# A nanobody against a Jannaschia TetR-family regulator

The target was a TetR-family transcriptional regulator from Jannaschia.

Target sequence: MTGLSKETLLPRLAAHLLDQGLAGASLRPMARAAGTSDRMLIYHFGTKEELIVETLGVVAADLSARLDTALPPGPANDMATLAGQVLMVIRAPAAAGHFRIWLEVLSDPERQALAGAILDGFHGWVAAHLPQGLPDPEGSAAALLTFVEGAVILEAAGRGAVTDRAIGALFGSKD

Starting nanobody, numbered sequentially rather than by an antibody scheme: EVQLVESGGGLVQAGGSLRLSCVASGITLSDSLTAWYRQPPGNERDWVATIGRGEPRYADSVKGRFTVSRDNAKNTLYLQMNSLEPEDTATYYCWDKKKFIWGQGTLVTVSS

Structure prediction before any mutation:
Amino acid sequence: MTGLSKETLLPRLAAHLLDQGLAGASLRPMARAAGTSDRMLIYHFGTKEELIVETLGVVAADLSARLDTALPPGPANDMATLAGQVLMVIRAPAAAGHFRIWLEVLSDPERQALAGAILDGFHGWVAAHLPQGLPDPEGSAAALLTFVEGAVILEAAGRGAVTDRAIGALFGSKD
Amino acid sequence: EVQLVESGGGLVQAGGSLRLSCVASGITLSDSLTAWYRQPPGNERDWVATIGRGEPRYADSVKGRFTVSRDNAKNTLYLQMNSLEPEDTATYYCWDKKKFIWGQGTLVTVSS
Repeated sequence: MTGLSKETLLPRLAAHLLDQGLAGASLRPMARAAGTSDRMLIYHFGTKEELIVETLGVVAADLSARLDTALPPGPANDMATLAGQVLMVIRAPAAAGHFRIWLEVLSDPERQALAGAILDGFHGWVAAHLPQGLPDPEGSAAALLTFVEGAVILEAAGRGAVTDRAIGALFGSKD
Repeated sequence: EVQLVESGGGLVQAGGSLRLSCVASGITLSDSLTAWYRQPPGNERDWVATIGRGEPRYADSVKGRFTVSRDNAKNTLYLQMNSLEPEDTATYYCWDKKKFIWGQGTLVTVSS
């Protein structure tokens, strides 16, 4: 076997971007990190942009898997518990690269469609994990998504204490 | 390579039923968390139902009327939609979390 498959390449490419951010999203460094050539990357992915988009999809899927590992399956007991559990993932050192890349994606207006598609996936994740019996499940999902995005920004700014105070105010604490 | 193809959409009267299919290639659905979403005309894409290893989950607006299921031999995800209402009119998409990929969509129109 003279070439590597997409399935083998993508985890290596994702690890490279998690380490280097979008500054590392060029063919030569990505090919080196994946153990292949520029030509083989173009063969598998078509263009540099398609390569980057597919690699960012793997980064997003990895974050989603970390959320699944960190939370019990099924609906959370209450919104404050769910928010706290997601916040623990946001603060995990192992997820720091994921959220750094996310902020880079959000800052690029040419990646708005990609950002929207990623958020649509996480919206469904939130909806599937909401506590049962909420008076306004759609509003609660929107509130949690808004909280999560704000938390990512506040953590990046070293202002995590603001986020801690917000959980009780927004979702009510479990005494 | 990895592809999700939805089918089964169409025009149906309120109170009627439809069954949507999503055929996967390049991934194995039994190893994945997959979901149905819908996008009403002029609106954002909304989550409908999720199936994985545990019990399926449903949006409150469809619970009791819609059933998600999977046929591993055919690598196909299904959405059985009963008691359809005009508010169910949307383009329906399947989604694979493992590869973070969307299907192309199938249009469902529910008339009064």

All structures were computed, and every outcome came from comparing predicted interfaces rather than from measurement.

## R57G and K98E

The first mutant carried R57G and K98E. Binder R57, in CDR2, had rested against target P75 and A128, while K98, in CDR3, grazed target A61. What followed was a large impairment of predicted binding, and the starting design was kept. No reliable pose emerged, so contacts could not explain the loss.

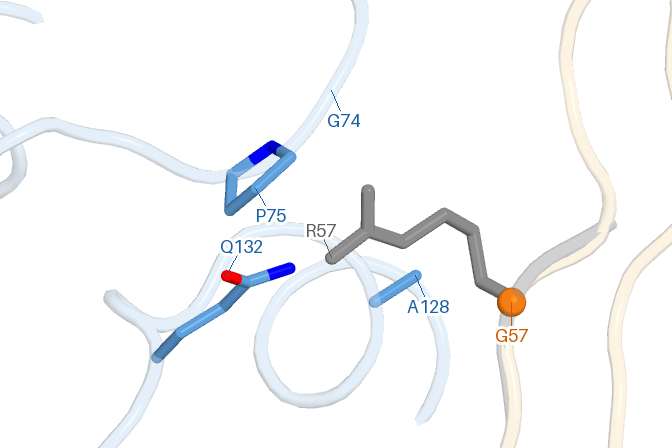
R57G on the earlier pose near target P75 and A128, with the old side chain gray, the new one orange and target residues blue. The close-ups each come from a single predicted structure, whose polar contacts are dashed; some don't hold up in repeat predictions, and the text doesn't count them.

## G52R, R57H and K97Q

Before G52R, R57H and K97Q, binder G52 had no steady partner, R57 met target P75 and A128, and K97 touched target S64 and formed a salt bridge with D68. Together the substitutions brought a large improvement in predicted binding and were carried forward. R52 lay against target A128 and H129, hydrogen-bonding to the latter, while H57 kept only A128. Q97 hydrogen-bonded to target S64 and D68 and touched W125. Added reach in CDR2 and a versatile amide in CDR3 may both have helped.

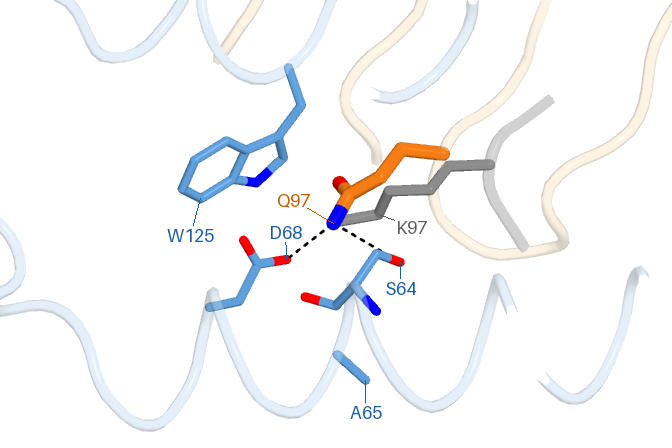
K97Q beside target S64, D68 and W125.

## D31N and H57R

D31N altered a CDR1 residue without steady contacts, and H57R replaced the histidine resting on target A128. Modelling suggested better binding, and this became the best design so far. The restored arginine hydrogen-bonded to the target backbone at A127 and L130, and binder E55 bonded to target Q132. Since N31 remained unengaged, arginine's ability to reach backbone carbonyls was the likelier explanation, though it was not tested alone.

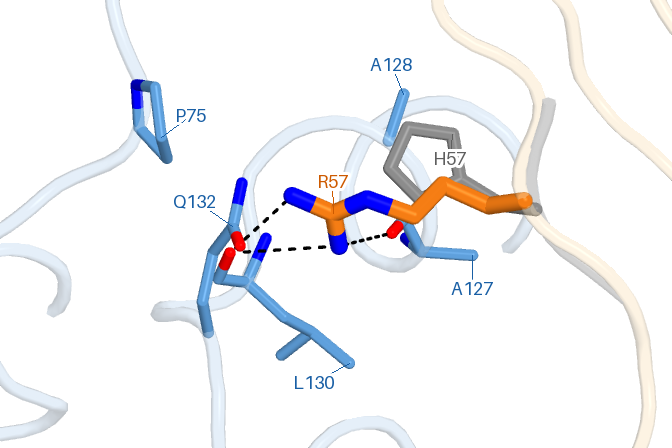
H57R beside target A127, A128 and L130.

## T50D and R53Y

T50D and R53Y changed CDR2, where T50 had touched target A128 and R53 had hydrogen-bonded to the backbone of target P73. This mutant was predicted to bind far worse and was set aside. Its placement was uncertain, but pressing a carboxylate against an alanine methyl group could have been costly.

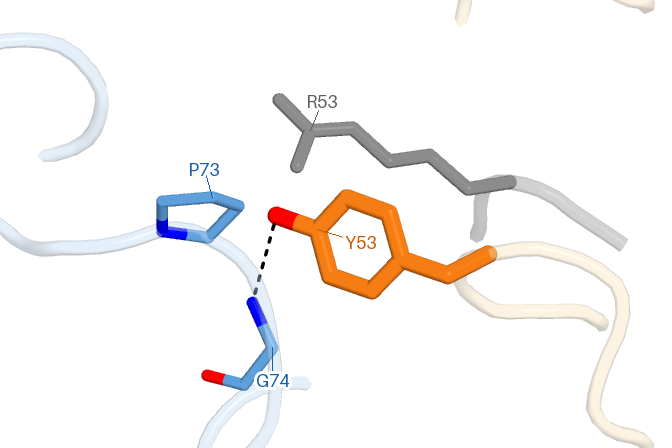
R53Y near target P73 and G74.

## R52H and F100L

R52H shortened the residue bonded to target P73 and H129, and F100L removed a ring seated among target A60, A61, I118, G121 and F122. Relative to the best design so far, the mutant was expected to bind far worse and was dropped. No dependable pose was found; the smaller side chains may have fallen short of their partners.

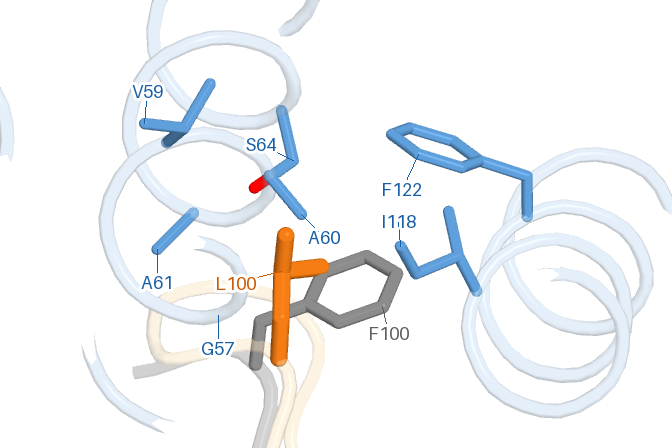
F100L on the earlier pose, among target A60, A61, I118 and F122.

## L33Y, Q97R and F100I

L33Y changed a CDR1 leucine lying on target W125 and A128. With it came Q97R, at the amide bonded to target S64 and D68, and F100I, at the ring beside target I118 and F122. The combination was strongly unfavorable for predicted binding and was discarded. The nanobody shifted: Y33 bonded to the target backbone at G124 and W125, R97 lacked glutamine's hydrogen bonds, and I100 moved toward target L56 and L114. The new contacts apparently could not repay the disturbed fit.

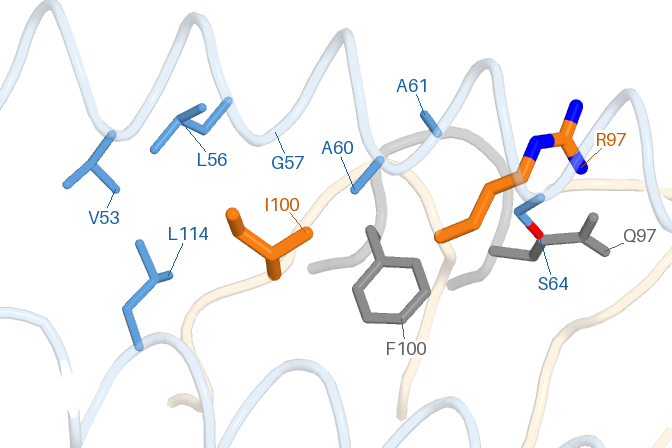
F100I and Q97R near target L56, S64 and L114, with the old binder laid onto the new pose.

## L33F, R53T and F100S

The binder next received L33F, R53T and F100S, at residues touching target W125 and A128, P73, and the I118 patch, respectively. A large fall in predicted binding followed, and none was kept. F33 retained leucine's partners and added target H129, but T53 only brushed target P73, and S100 scarcely reached the target. A small polar serine probably left the nonpolar patch poorly covered.

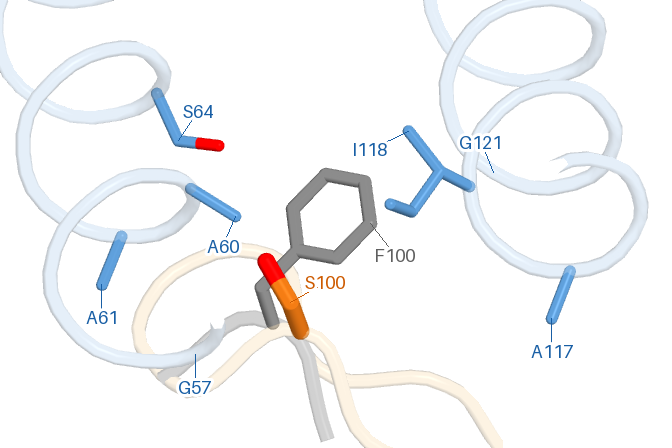
F100S near target A60, A61, S64 and I118.

## T34N and A59I

T34N changed a CDR1 residue with no steady partner, and A59I enlarged a CDR2 residue that just reached target E138. Taking on both improved predicted binding, giving a new best design so far. N34 made no steady contact, whereas I59 settled against E138, perhaps using the aliphatic stem of that glutamate. Binder D46 also gained a hydrogen bond to target H123, and binder W47 leaned on the same histidine. Neither substitution was isolated.

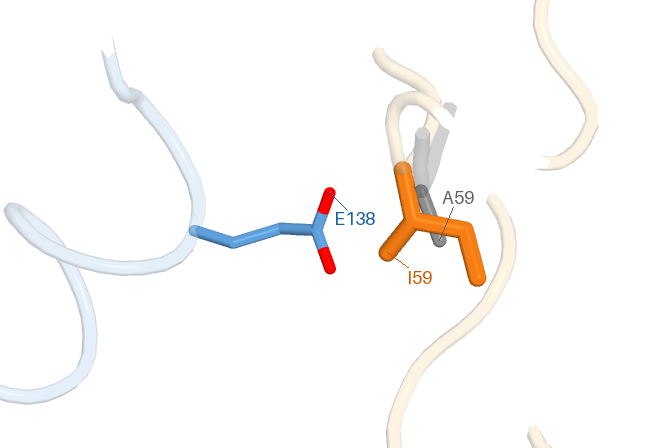
A59I beside target E138.

## L33V and K99L

L33V trimmed the leucine on target W125 and A128, while K99L replaced a lysine that skimmed target G57 and A61. The calculation pointed to far poorer binding, and both were rejected. L99 remained peripheral, but V33 lost both partners and merely grazed target D68. The contacts with target H123 also vanished. Valine was probably too short for this site.

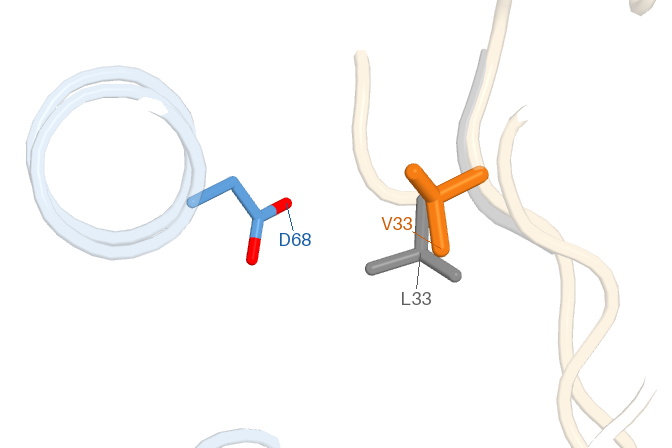
L33V near target D68, with the old binder laid onto the new pose.

## T50L and R53D

T50L enlarged the residue on target A128, and R53D reversed the charge beside target P73. This mutant was predicted to bind about equally well and was not adopted. L50 spread over target G124, A127 and A128, while D53 disengaged. Binder R52 lost its hydrogen bond to target H129 but gained a salt bridge to D68. Gains may have offset losses, or neither substitution mattered much.

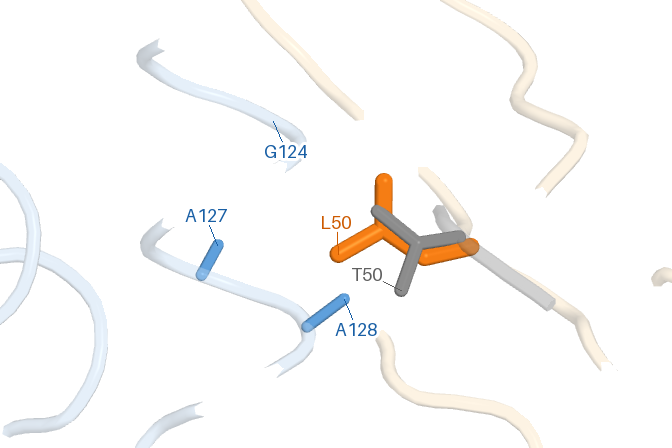
T50L beside target G124, A127 and A128.

## R53G and E55N

R53G and E55N replaced residues hydrogen-bonded to target P73 and Q132, respectively. Compared with the best design so far, expected binding was about the same, and neither was retained. Both new residues lacked steady contacts, and binder R52 again paired with target D68. These bonds to target loops appeared dispensable, perhaps because water competes well for them or because R52 compensated.

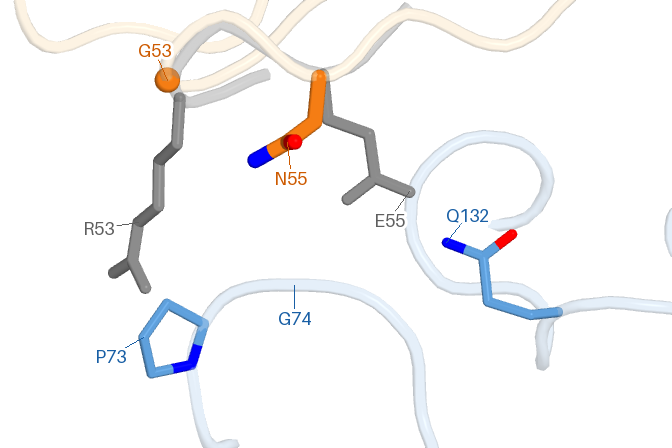
R53G and E55N near target P73, G74 and Q132.

## R57V and W95S

R57V replaced the arginine bonded to the target backbone at A127 and L130, and W95S removed a CDR3 ring covering target G121. The pair was highly unfavorable for modelled binding and was dropped. V57 hardly reached A127, and S95 had no steady partner. Valine's side chain cannot donate hydrogen bonds, and serine cannot cover a helix face as tryptophan does; either deficit could have contributed.

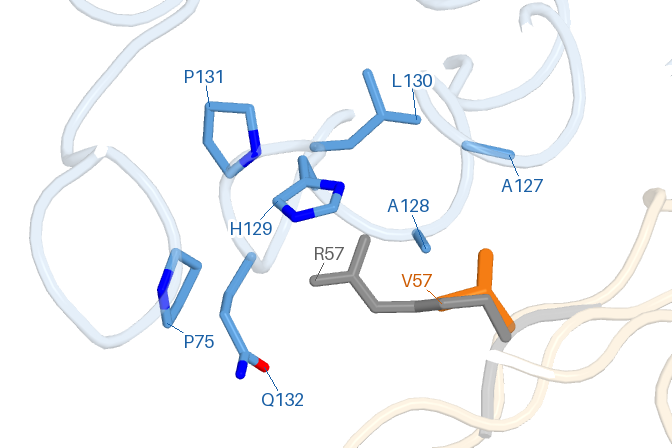
R57V near target A127, A128 and L130.

## R52Y and R57N

R52Y and R57N exchanged two CDR2 arginines, the first bonded to target P73 and H129, the second to target A127 and L130. The predicted consequence was a severe impairment, so the arginines stayed. Y52 found no steady contact, and N57 only skirted target A127 and A128. Both can donate hydrogen bonds, suggesting that reach, shape or charge also mattered.

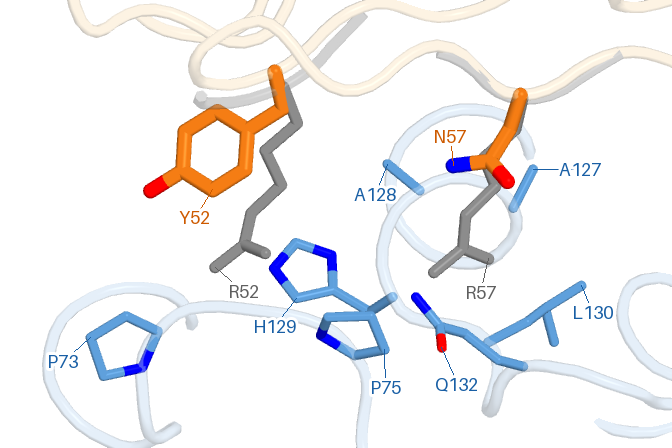
R52Y and R57N near target P73, A127, H129 and L130.

## L33F, K99T and F100R

L33F, K99T and F100R altered the leucine on target W125, the lysine near target G57 and A61, and the ring on the target's I118 patch. Adopting them would, by prediction, have greatly weakened binding, so they were left out. The complex could not be modelled reliably. A charge on the nonpolar patch was a plausible but unproven cause.

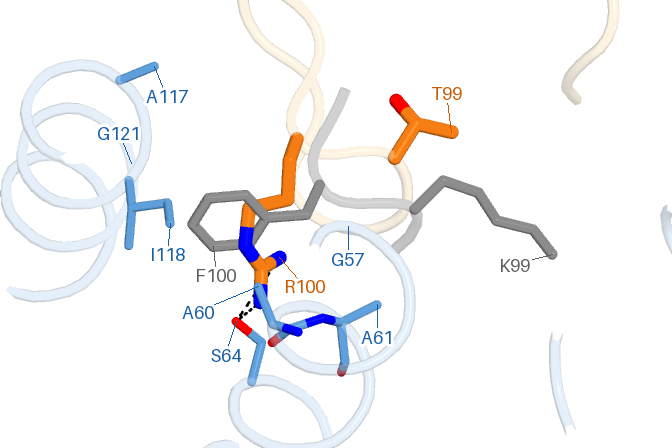
F100R and K99T near target G57, A61 and I118.

## R57V and I59D

R57V again removed the arginine bonded to target A127 and L130, now alongside I59D at the residue resting on target E138. Computation indicated far poorer binding, and the mutant was discarded. V57 touched target A128 without the backbone bonds, while D59 placed its negative charge near E138. Repulsion probably compounded the lost bonds, especially with binder D60 already near target D136 and E138.

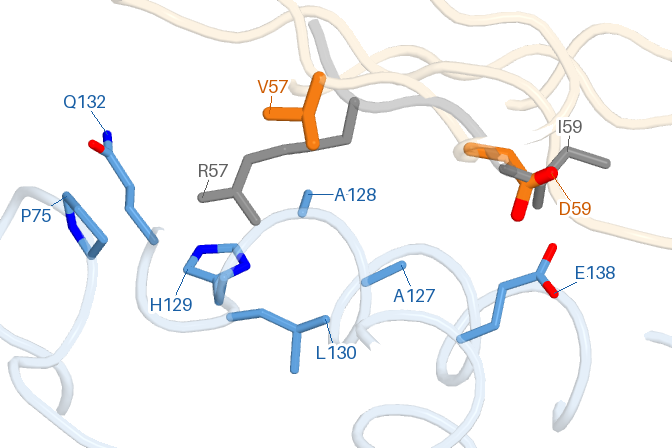
R57V and I59D near target A127, L130 and E138.

## R52A and R53H

R52A and R53H replaced neighboring arginines that both bonded to target P73, with R52 also engaging target A128 and H129. The resulting interface was predicted to be far weaker, and neither was kept. Both positions lost steady contact. Because earlier mutants had tolerated losing R53, truncation of R52 was the likelier cause.

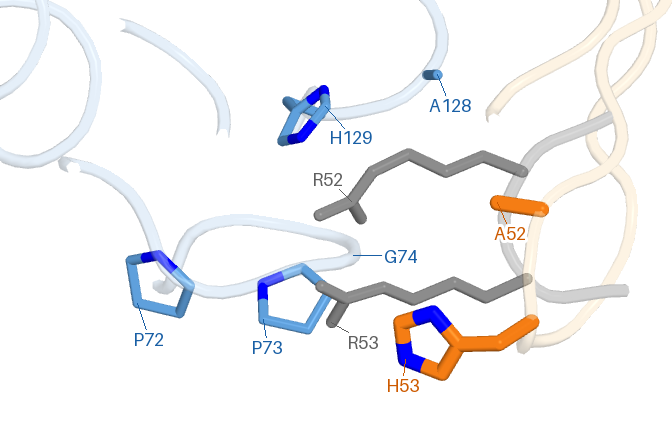
R52A and R53H near target P73, A128 and H129.

## L33G, R52L and K98I

L33G and R52L changed two residues that shared target A128 and reached W125 and H129, respectively; K98I changed one at the fringe of target A61. Against the best design so far, this mutant was expected to bind far worse and was set aside. No trustworthy pose emerged, though stripping adjacent contacts from one target helix offered a possible explanation.

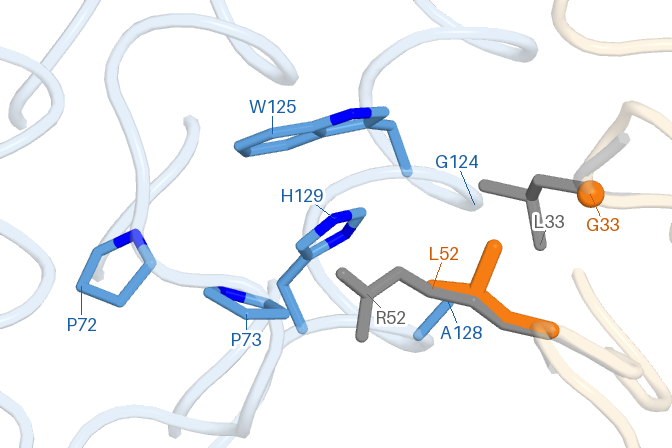
R52L and L33G on the earlier pose, near target W125, A128 and H129.

## R52I and R53K

R52I and R53K replaced the two arginines at target P73, the first of which also bonded to target H129. The pair was unfavorable for predicted binding and was not retained. I52 made only glancing contact with target A128 and H129, and K53 had no steady partner. A nearby positive charge apparently could not replace the reach and hydrogen bonding of R52.

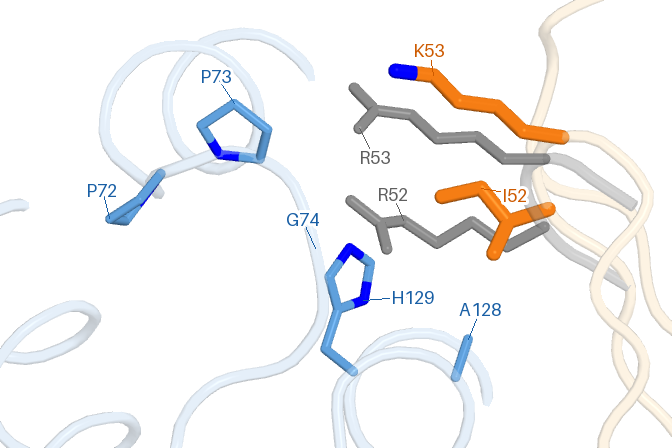
R52I and R53K near target P73, A128 and H129.

## The final design and the target's preferences

The best design overall emerged from the T34N and A59I mutant. It differed from the start by D31N, T34N, G52R, A59I and K97Q, and was predicted to bind far better, with a confidently modelled interface.

Final sequence: EVQLVESGGGLVQAGGSLRLSCVASGITLSNSLNAWYRQPPGNERDWVATIRRGEPRYIDSVKGRFTVSRDNAKNTLYLQMNSLEPEDTATYYCWDQKKFIWGQGTLVTVSS

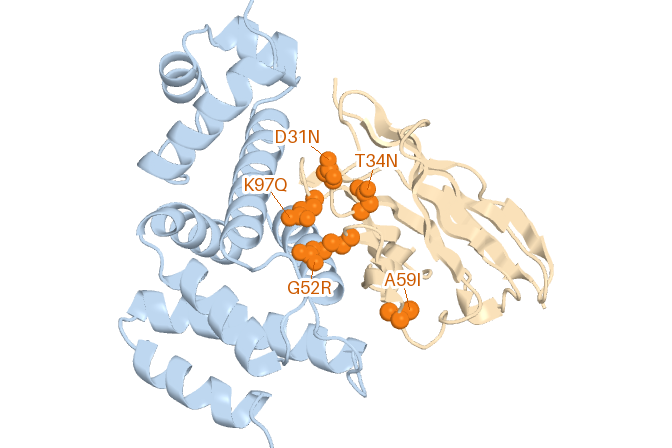
The final complex, with the target pale blue, the binder pale orange and side chains that differ from the start as orange spheres.

The predictions favored nonpolar cover for target helices rich in glycine and alanine: binder F100 on the patch around target A60, I118 and F122, W95 over target G121, and L33 against target W125 and A128. They also favored long hydrogen-bond donors at binder R52 and R57, an amide at 97 facing target S64 and D68, and a nonpolar side chain at 59. Framework residues Y37, R45, W47 and W102 supported the interface, with R45 forming a salt bridge to target D120, but were never varied.

Binder positions 53 and 55 appeared tolerant. The predictions disfavored acids at 50 or 59, shorter or aromatic replacements at 33, loss of the rings at 95 or 100, and removal of R52 or R57. Because every mutant combined substitutions, these preferences for individual positions remained inferences.